# A minibinder for the strand edge of a Sutterella DUF2513 protein

The binder covered an exposed β-strand, its flanking loops and a neighbouring helix on the DUF2513 domain-containing protein from Sutterella. All structures and shifts in binding described here came from computation, and none was checked experimentally.

Target sequence: MVRNWGDVREVLEDIERDRLGEKLKKLDDNLTIASQLPTTDPEAVAAHEAENRYYEHLLMLIEAGLVQGVKVRTKPAPPPWYYDIEYPRLTMEGHDLLAALRSKTVWAAVKEKAFSLSIPITIELIKTVLSSIAKGI

Starting binder, 74 residues: RFILLAEEGNYSLWAGYDEDTGRYYVKFRYYSDDGRISMQIYEEVTKEEYDDLKKNAKYYFEKFKKEVEEKLKR

The predicted pose of the binder on its target:
Amino acid sequence: MVRNWGDVREVLEDIERDRLGEKLKKLDDNLTIASQLPTTDPEAVAAHEAENRYYEHLLMLIEAGLVQGVKVRTKPAPPPWYYDIEYPRLTMEGHDLLAALRSKTVWAAVKEKAFSLSIPITIELIKTVLSSIAKGI
Amino acid sequence: RFILLAEEGNYSLWAGYDEDTGRYYVKFRYYSDDGRISMQIYEEVTKEEYDDLKKNAKYYFEKFKKEVEEKLKR
Repeated sequence: MVRNWGDVREVLEDIERDRLGEKLKKLDDNLTIASQLPTTDPEAVAAHEAENRYYEHLLMLIEAGLVQGVKVRTKPAPPPWYYDIEYPRLTMEGHDLLAALRSKTVWAAVKEKAFSLSIPITIELIKTVLSSIAKGI
Repeated sequence: RFILLAEEGNYSLWAGYDEDTGRYYVKFRYYSDDGRISMQIYEEVTKEEYDDLKKNAKYYFEKFKKEVEEKLKR
């Protein structure tokens, strides 16, 4: 899965705003409609891709310890994704990441640092930049 | 492909057939009104069980609803 920081931000914001349950239900509903189409239909393909993209980013955030109150699991079935939620919420680190993603100043610094070191943008790099800004360096 | 067998309030029962693999599934979904609690039962079933789900949807709906309600009591 290719990480997309815009998709990461979307998932974090949905959780912060208490909209994760609504979003997941909407994805499930859209896929139900798409299942009535041929599997090669562009609309059906787009619905499956959107579902997979959202769930893969959500799972990554759960595994990274940024999200609580959500379990995501899979079956060898279409759709493969299923979940339980109980008061989904961001951890402290999840809030920090979202704040960084929202800040033009922080995000510019992250991109500049990644470029100067010739490394990809990672959560670790973002944390390092945030720590530097908090110290006034 | 999933078809809706029964839906009442925030609960829904679905039966699924994946023609690519020939496998059958049941899915039961619960969503709280505020969207903060959701539970799903999602299991593979036999063709016989799939056919029974379709014939006796109301029975299975109430069975799964009770199971979810027990879990929500925690």

The binder's fourth strand ran alongside target residues Y82 to Y87. Its third strand reached K25, D28 and D29 on the target helix, while binder F2, D18, Y25 and Y42 met the target's proline-rich loop, K75 to P79. Each trial modified the baseline, meaning the best design up to that point.

## The strand pairing and its neighbours

Trial 1 combined K27Q and Q40M, and predicted affinity was far lower. Binder Q40 had hydrogen-bonded to target D28, which a methionine side chain cannot replicate, while K27 had only grazed the target. No reliable pose emerged to separate their effects.

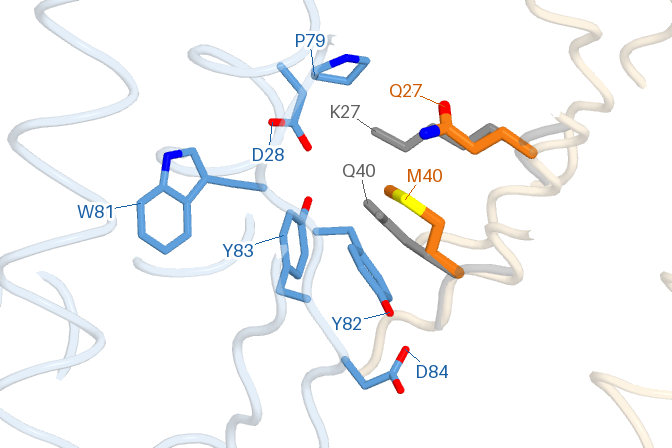
K27Q and Q40M near target D28, W81 and Y83, with old side chains gray, new ones orange and target residues blue. Dashes in these pictures mark polar contacts in a single prediction; the text counts only contacts that most of the models share.

Trial 2 introduced G16V, Y31H, I37R and M39R, a set predicted to be advantageous. Both new fourth-strand arginines formed salt bridges with target E86, suggesting that positive charge suited this acidic edge. Binder H31 kept the hydrogen bond to target Y83, lost the one to D28 and reached G21, while binder V16 only brushed target P78. All four substitutions entered the baseline.

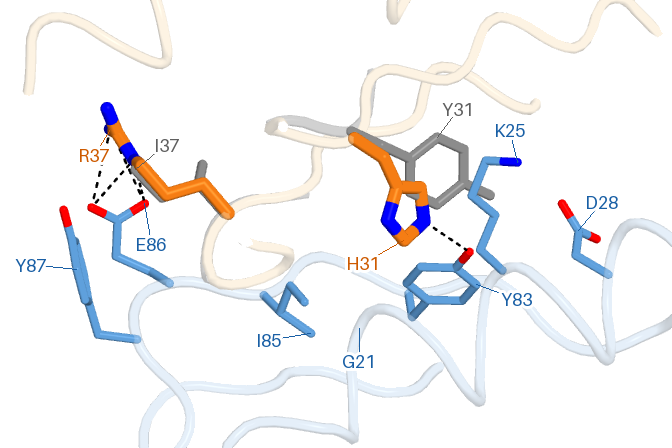
Y31H and I37R with target G21, Y83, E86 and Y87.

In trial 3, S38M with E43K was expected to hurt. The charge reversal removed a salt bridge to target K75. Methionine reached target G21, but binder H31 lost its hold on target Y83, possibly through crowding.

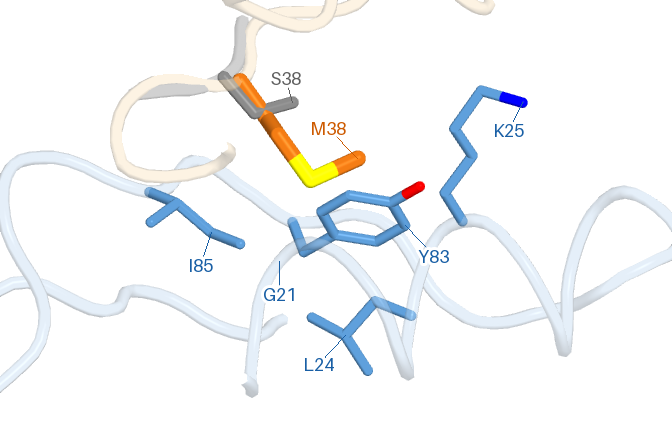
S38M among target G21, Y83 and I85.

Trial 4, S38D with R39E, was predicted to be severely damaging. The complex could not be modelled with confidence. Repulsion was a plausible cause, since two acids now occupied the strand that had faced target D84 and E86.

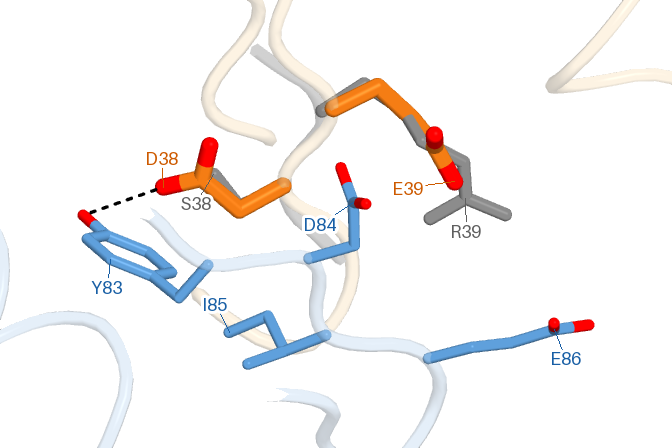
S38D and R39E beside target Y83 to E86.

## The proline-rich loop and the helix face

Trial 5 placed V16H and D18I on the second strand and was predicted to be tolerated. Isoleucine rested against target P78 as aspartate had, and histidine only skimmed the loop. Binder Y25 and Y42 each lost a hydrogen bond to the loop's backbone without evident net cost. The baseline was kept.

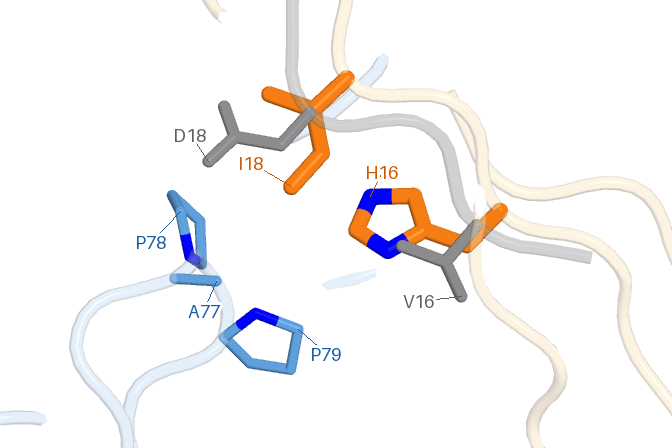
V16H and D18I at target A77, P78 and P79.

Trial 6 paired D18I with R29E and left predicted affinity about the same. Binder position 29 exchanged salt bridges to target D28 and D29 for a like charge near D28, and binder K27 lost its own bridge to D28. The contacts did not explain this tolerance, and neither substitution was retained.

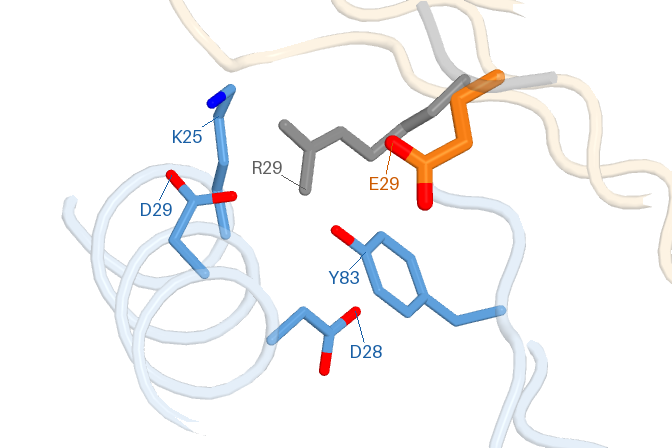
R29E with target K25, D28 and D29.

With F2G and H31K in trial 7, predicted affinity was much lower. Binder F2, on the first strand, had spanned target T32, S35, P78 and P79, whereas glycine made no lasting contact. Lysine stayed against target K25 but lost histidine's contacts with G21 and Y83. Either loss could have mattered.

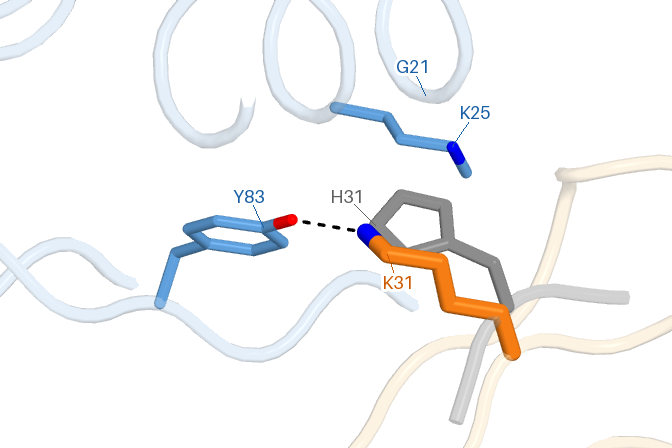
H31K beside target G21, K25 and Y83.

Trial 8 combined F2K, R29K, R36F and Y42W and was expected to hurt greatly. Both lysines paired with target D28, but F2's nonpolar contacts disappeared, as did salt bridges to target D18, D29 and K75. Tryptophan lay against target P80 and Y82 without tyrosine's hydrogen bonds to the loop. No single substitution could be blamed.

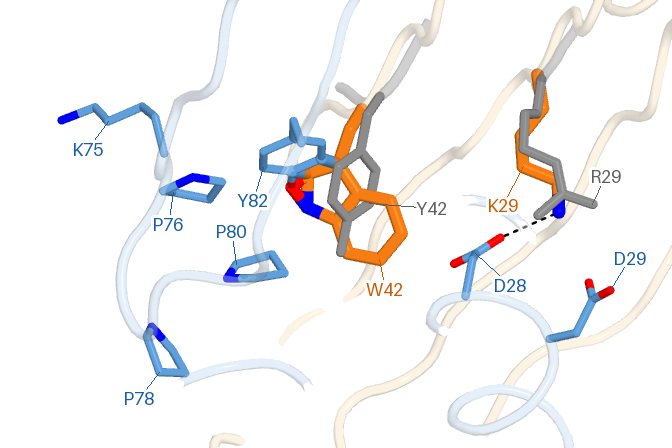
Y42W and R29K with target D28, D29, P80 and Y82.

F2Q and Q40D, in trial 9, gave far lower predicted affinity. Glutamine hydrogen-bonded to the target helix but left the prolines. Aspartate still bonded to the target strand, although it brought negative charge close to target D84, which may have outweighed the added contacts.

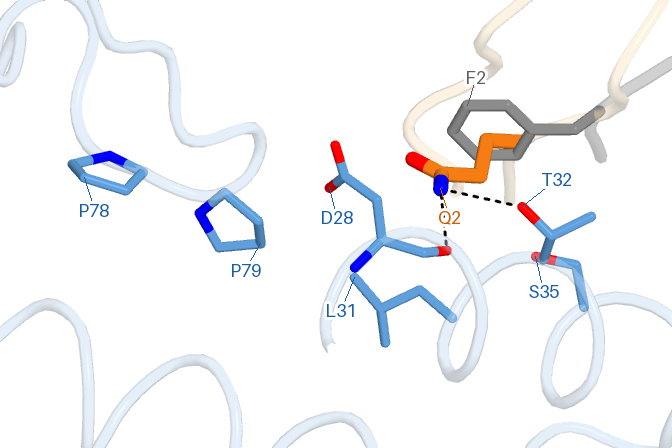
F2Q with target D28, L31, T32, S35 and P79.

## The target strand around Y83 and E86

Trial 10 made A6K, H31Y, R37I and R39M, and was predicted to be damaging. Binder K6 made no stable contact, and the other substitutions restored starting residues. Both salt bridges to target E86 vanished while binder V16 remained, suggesting that the earlier gain had involved positions 31, 37 and 39 as a group.

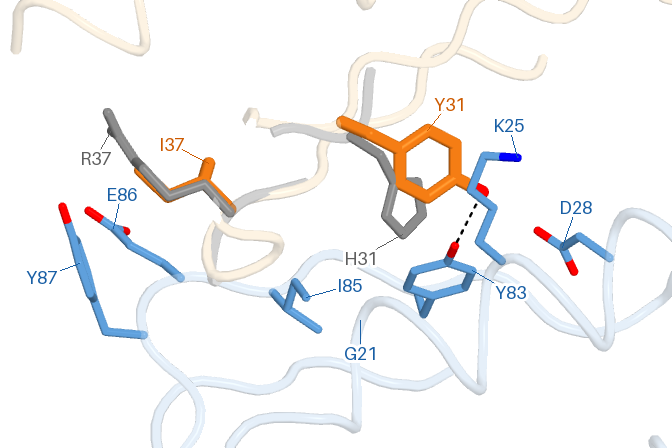
H31Y and R37I with target K25, Y83, E86 and Y87.

Predicted affinity was far lower in trial 11, with F2E, R29L, R37Y and R39D. No dependable pose was found. Removing three arginines that had paired with target D28, D29 and E86, while adding two acids, probably spoiled the charge match.

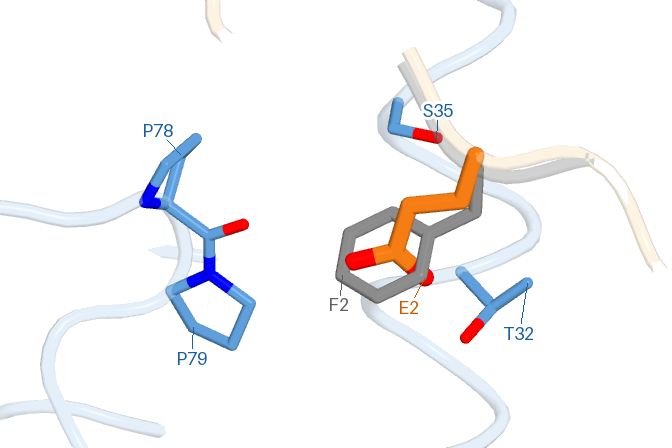
F2E laid onto the earlier design's pose, near target T32, S35, P78 and P79.

Trial 12, R36I with S38E, was expected to hurt badly. Backbone pairing with target I85 and Y87 survived, but the binder loop lost its salt bridge to target D18. Glutamate hydrogen-bonded to target Y83 while binder H31 ceased to, so a longer side chain at position 38 may have competed with the histidine.

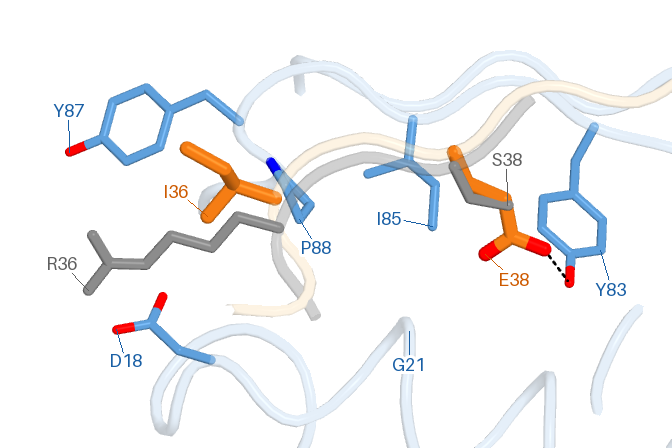
R36I and S38E with target D18, Y83, I85 and Y87.

In trial 13, T21S and Q40H gave higher predicted affinity. Histidine kept glutamine's contacts with target Y83 and D84, settled against Y82 and added a hydrogen bond to the Y83 backbone. Binder loop position 21 had no persistent contact before or after, making H40 the likelier contributor, though it was not tested alone. Both substitutions joined the baseline.

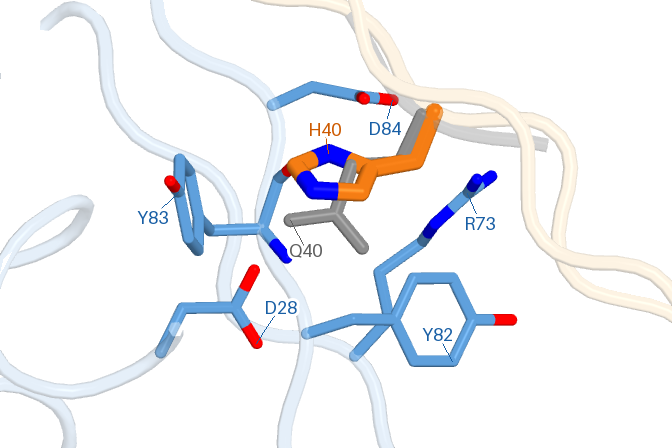
Q40H beside target Y82, Y83 and D84.

## The rim and centre of the binder's sheet

Trial 14 introduced F2S and D18W, which were predicted to be tolerated. Serine gave up phenylalanine's packing and made only a backbone hydrogen bond to target S35, while tryptophan touched target P78 and H48. Either the larger ring compensated or binder F2 was less important than its contacts implied. The baseline stayed unchanged.

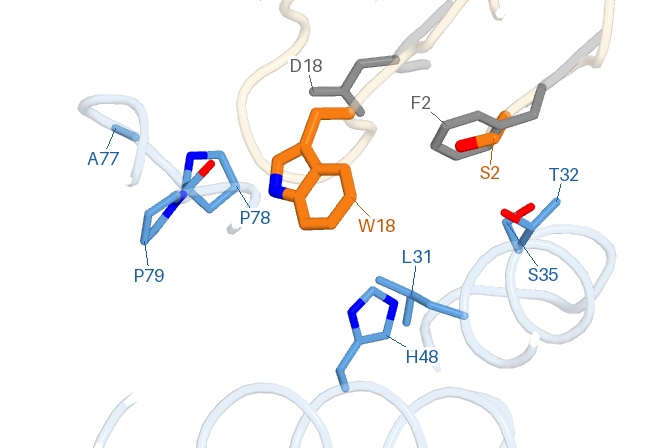
F2S and D18W with target S35, H48, P78 and P79.

H31W and H40Y, in trial 15, were predicted to be highly damaging. Tryptophan additionally reached target L24 and I85, and tyrosine hydrogen-bonded to target D28 and Y83. However, binder position 31 lost its hydrogen bond to target Y83, and binder K27 its salt bridge to target D28. The bulkier rings may have fitted poorly despite touching more.

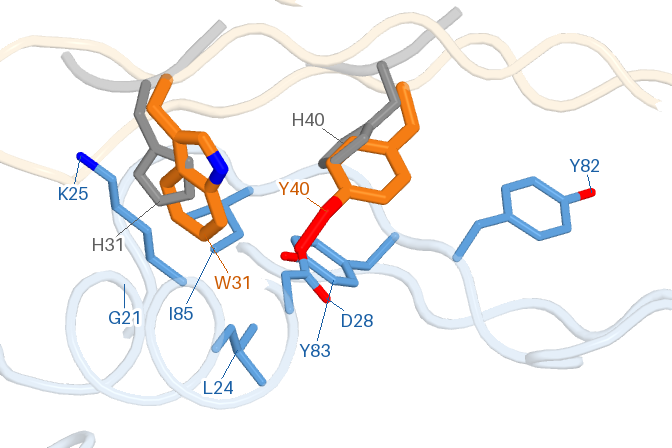
H31W and H40Y among target L24, D28, Y83 and I85.

Trial 16 combined R29H with S38E, and predicted affinity was much lower. Binder positions 27 and 29 lost their salt bridges to the helix, and H31 came away from target G21 and K25. Because R29E had been tolerated earlier, suspicion fell more on S38E.

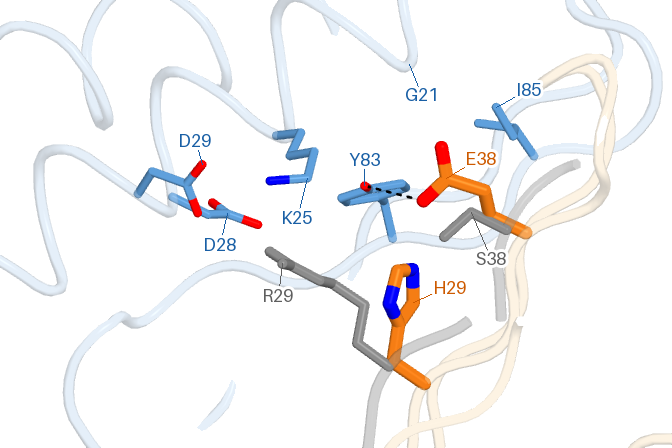
S38E and R29H with target K25, D28, D29 and Y83.

Trial 17 brought in F2V, K27H, S38R and R39K, a set expected to hurt substantially. Lysine preserved the bridge to target E86 but not the contacts with D84 and I85. Valine scarcely reached the helix, and target D28 lost both its salt bridges. Binder R38 kept the backbone pairing, but again put bulk where serine had been.

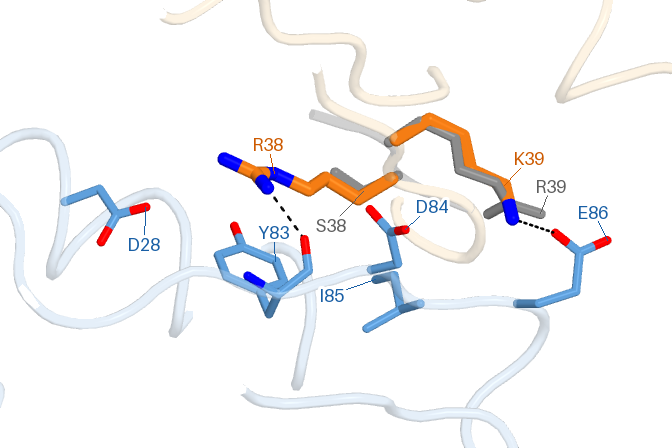
S38R and R39K along target Y83 to E86.

Trial 18 changed the first strand with R1G and A6L and was expected to help. Binder position 1 made only glancing contact before and after, and position 6 none that lasted. Binder F2 gained contact with target L31 and a backbone hydrogen bond to S35, although binder E7 approached the like-charged target D29. The benefit therefore seemed indirect. Both substitutions were carried forward.

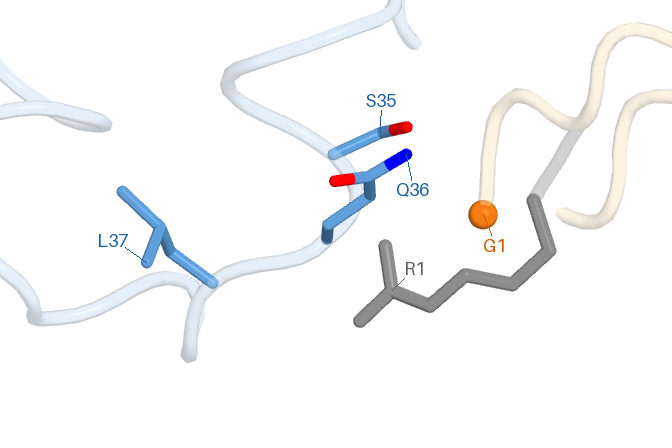
R1G near target S35, Q36 and L37.

## The complete interface

The best design came from trial 18 and carried R1G, A6L, G16V, T21S, Y31H, I37R, M39R and Q40H. Its interface was modelled with confidence, and its predicted affinity was far higher than the starting binder's.

Final sequence: GFILLLEEGNYSLWAVYDEDSGRYYVKFRYHSDDGRRSRHIYEEVTKEEYDDLKKNAKYYFEKFKKEVEEKLKR

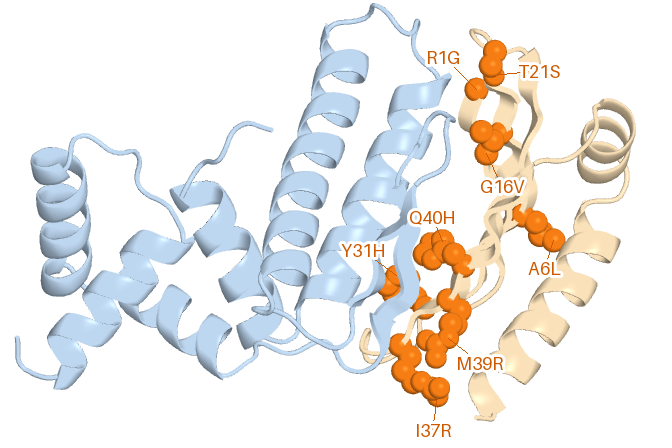
The final complex, with the target pale blue, the binder pale orange and side chains that differ from the start as orange spheres.

The predictions favored a binder strand paired with the target's exposed edge, with arginines at 36, 37 and 39 meeting target D18 and E86. Around target Y83, they favored histidines at binder positions 31 and 40 and a small serine at 38. Binder Y25 and Y42 supplied hydrogen bonds to the proline-rich loop, and E43 paired with target K75. Binder F2, K27 and R29 covered the helix, although F2 and R29 were each replaceable in one combination.

The predictions argued against acids at binder positions 38 to 40, longer side chains at 38, and larger rings at 31 and 40 together. Since every trial changed several residues, these preferences were inferred from combinations.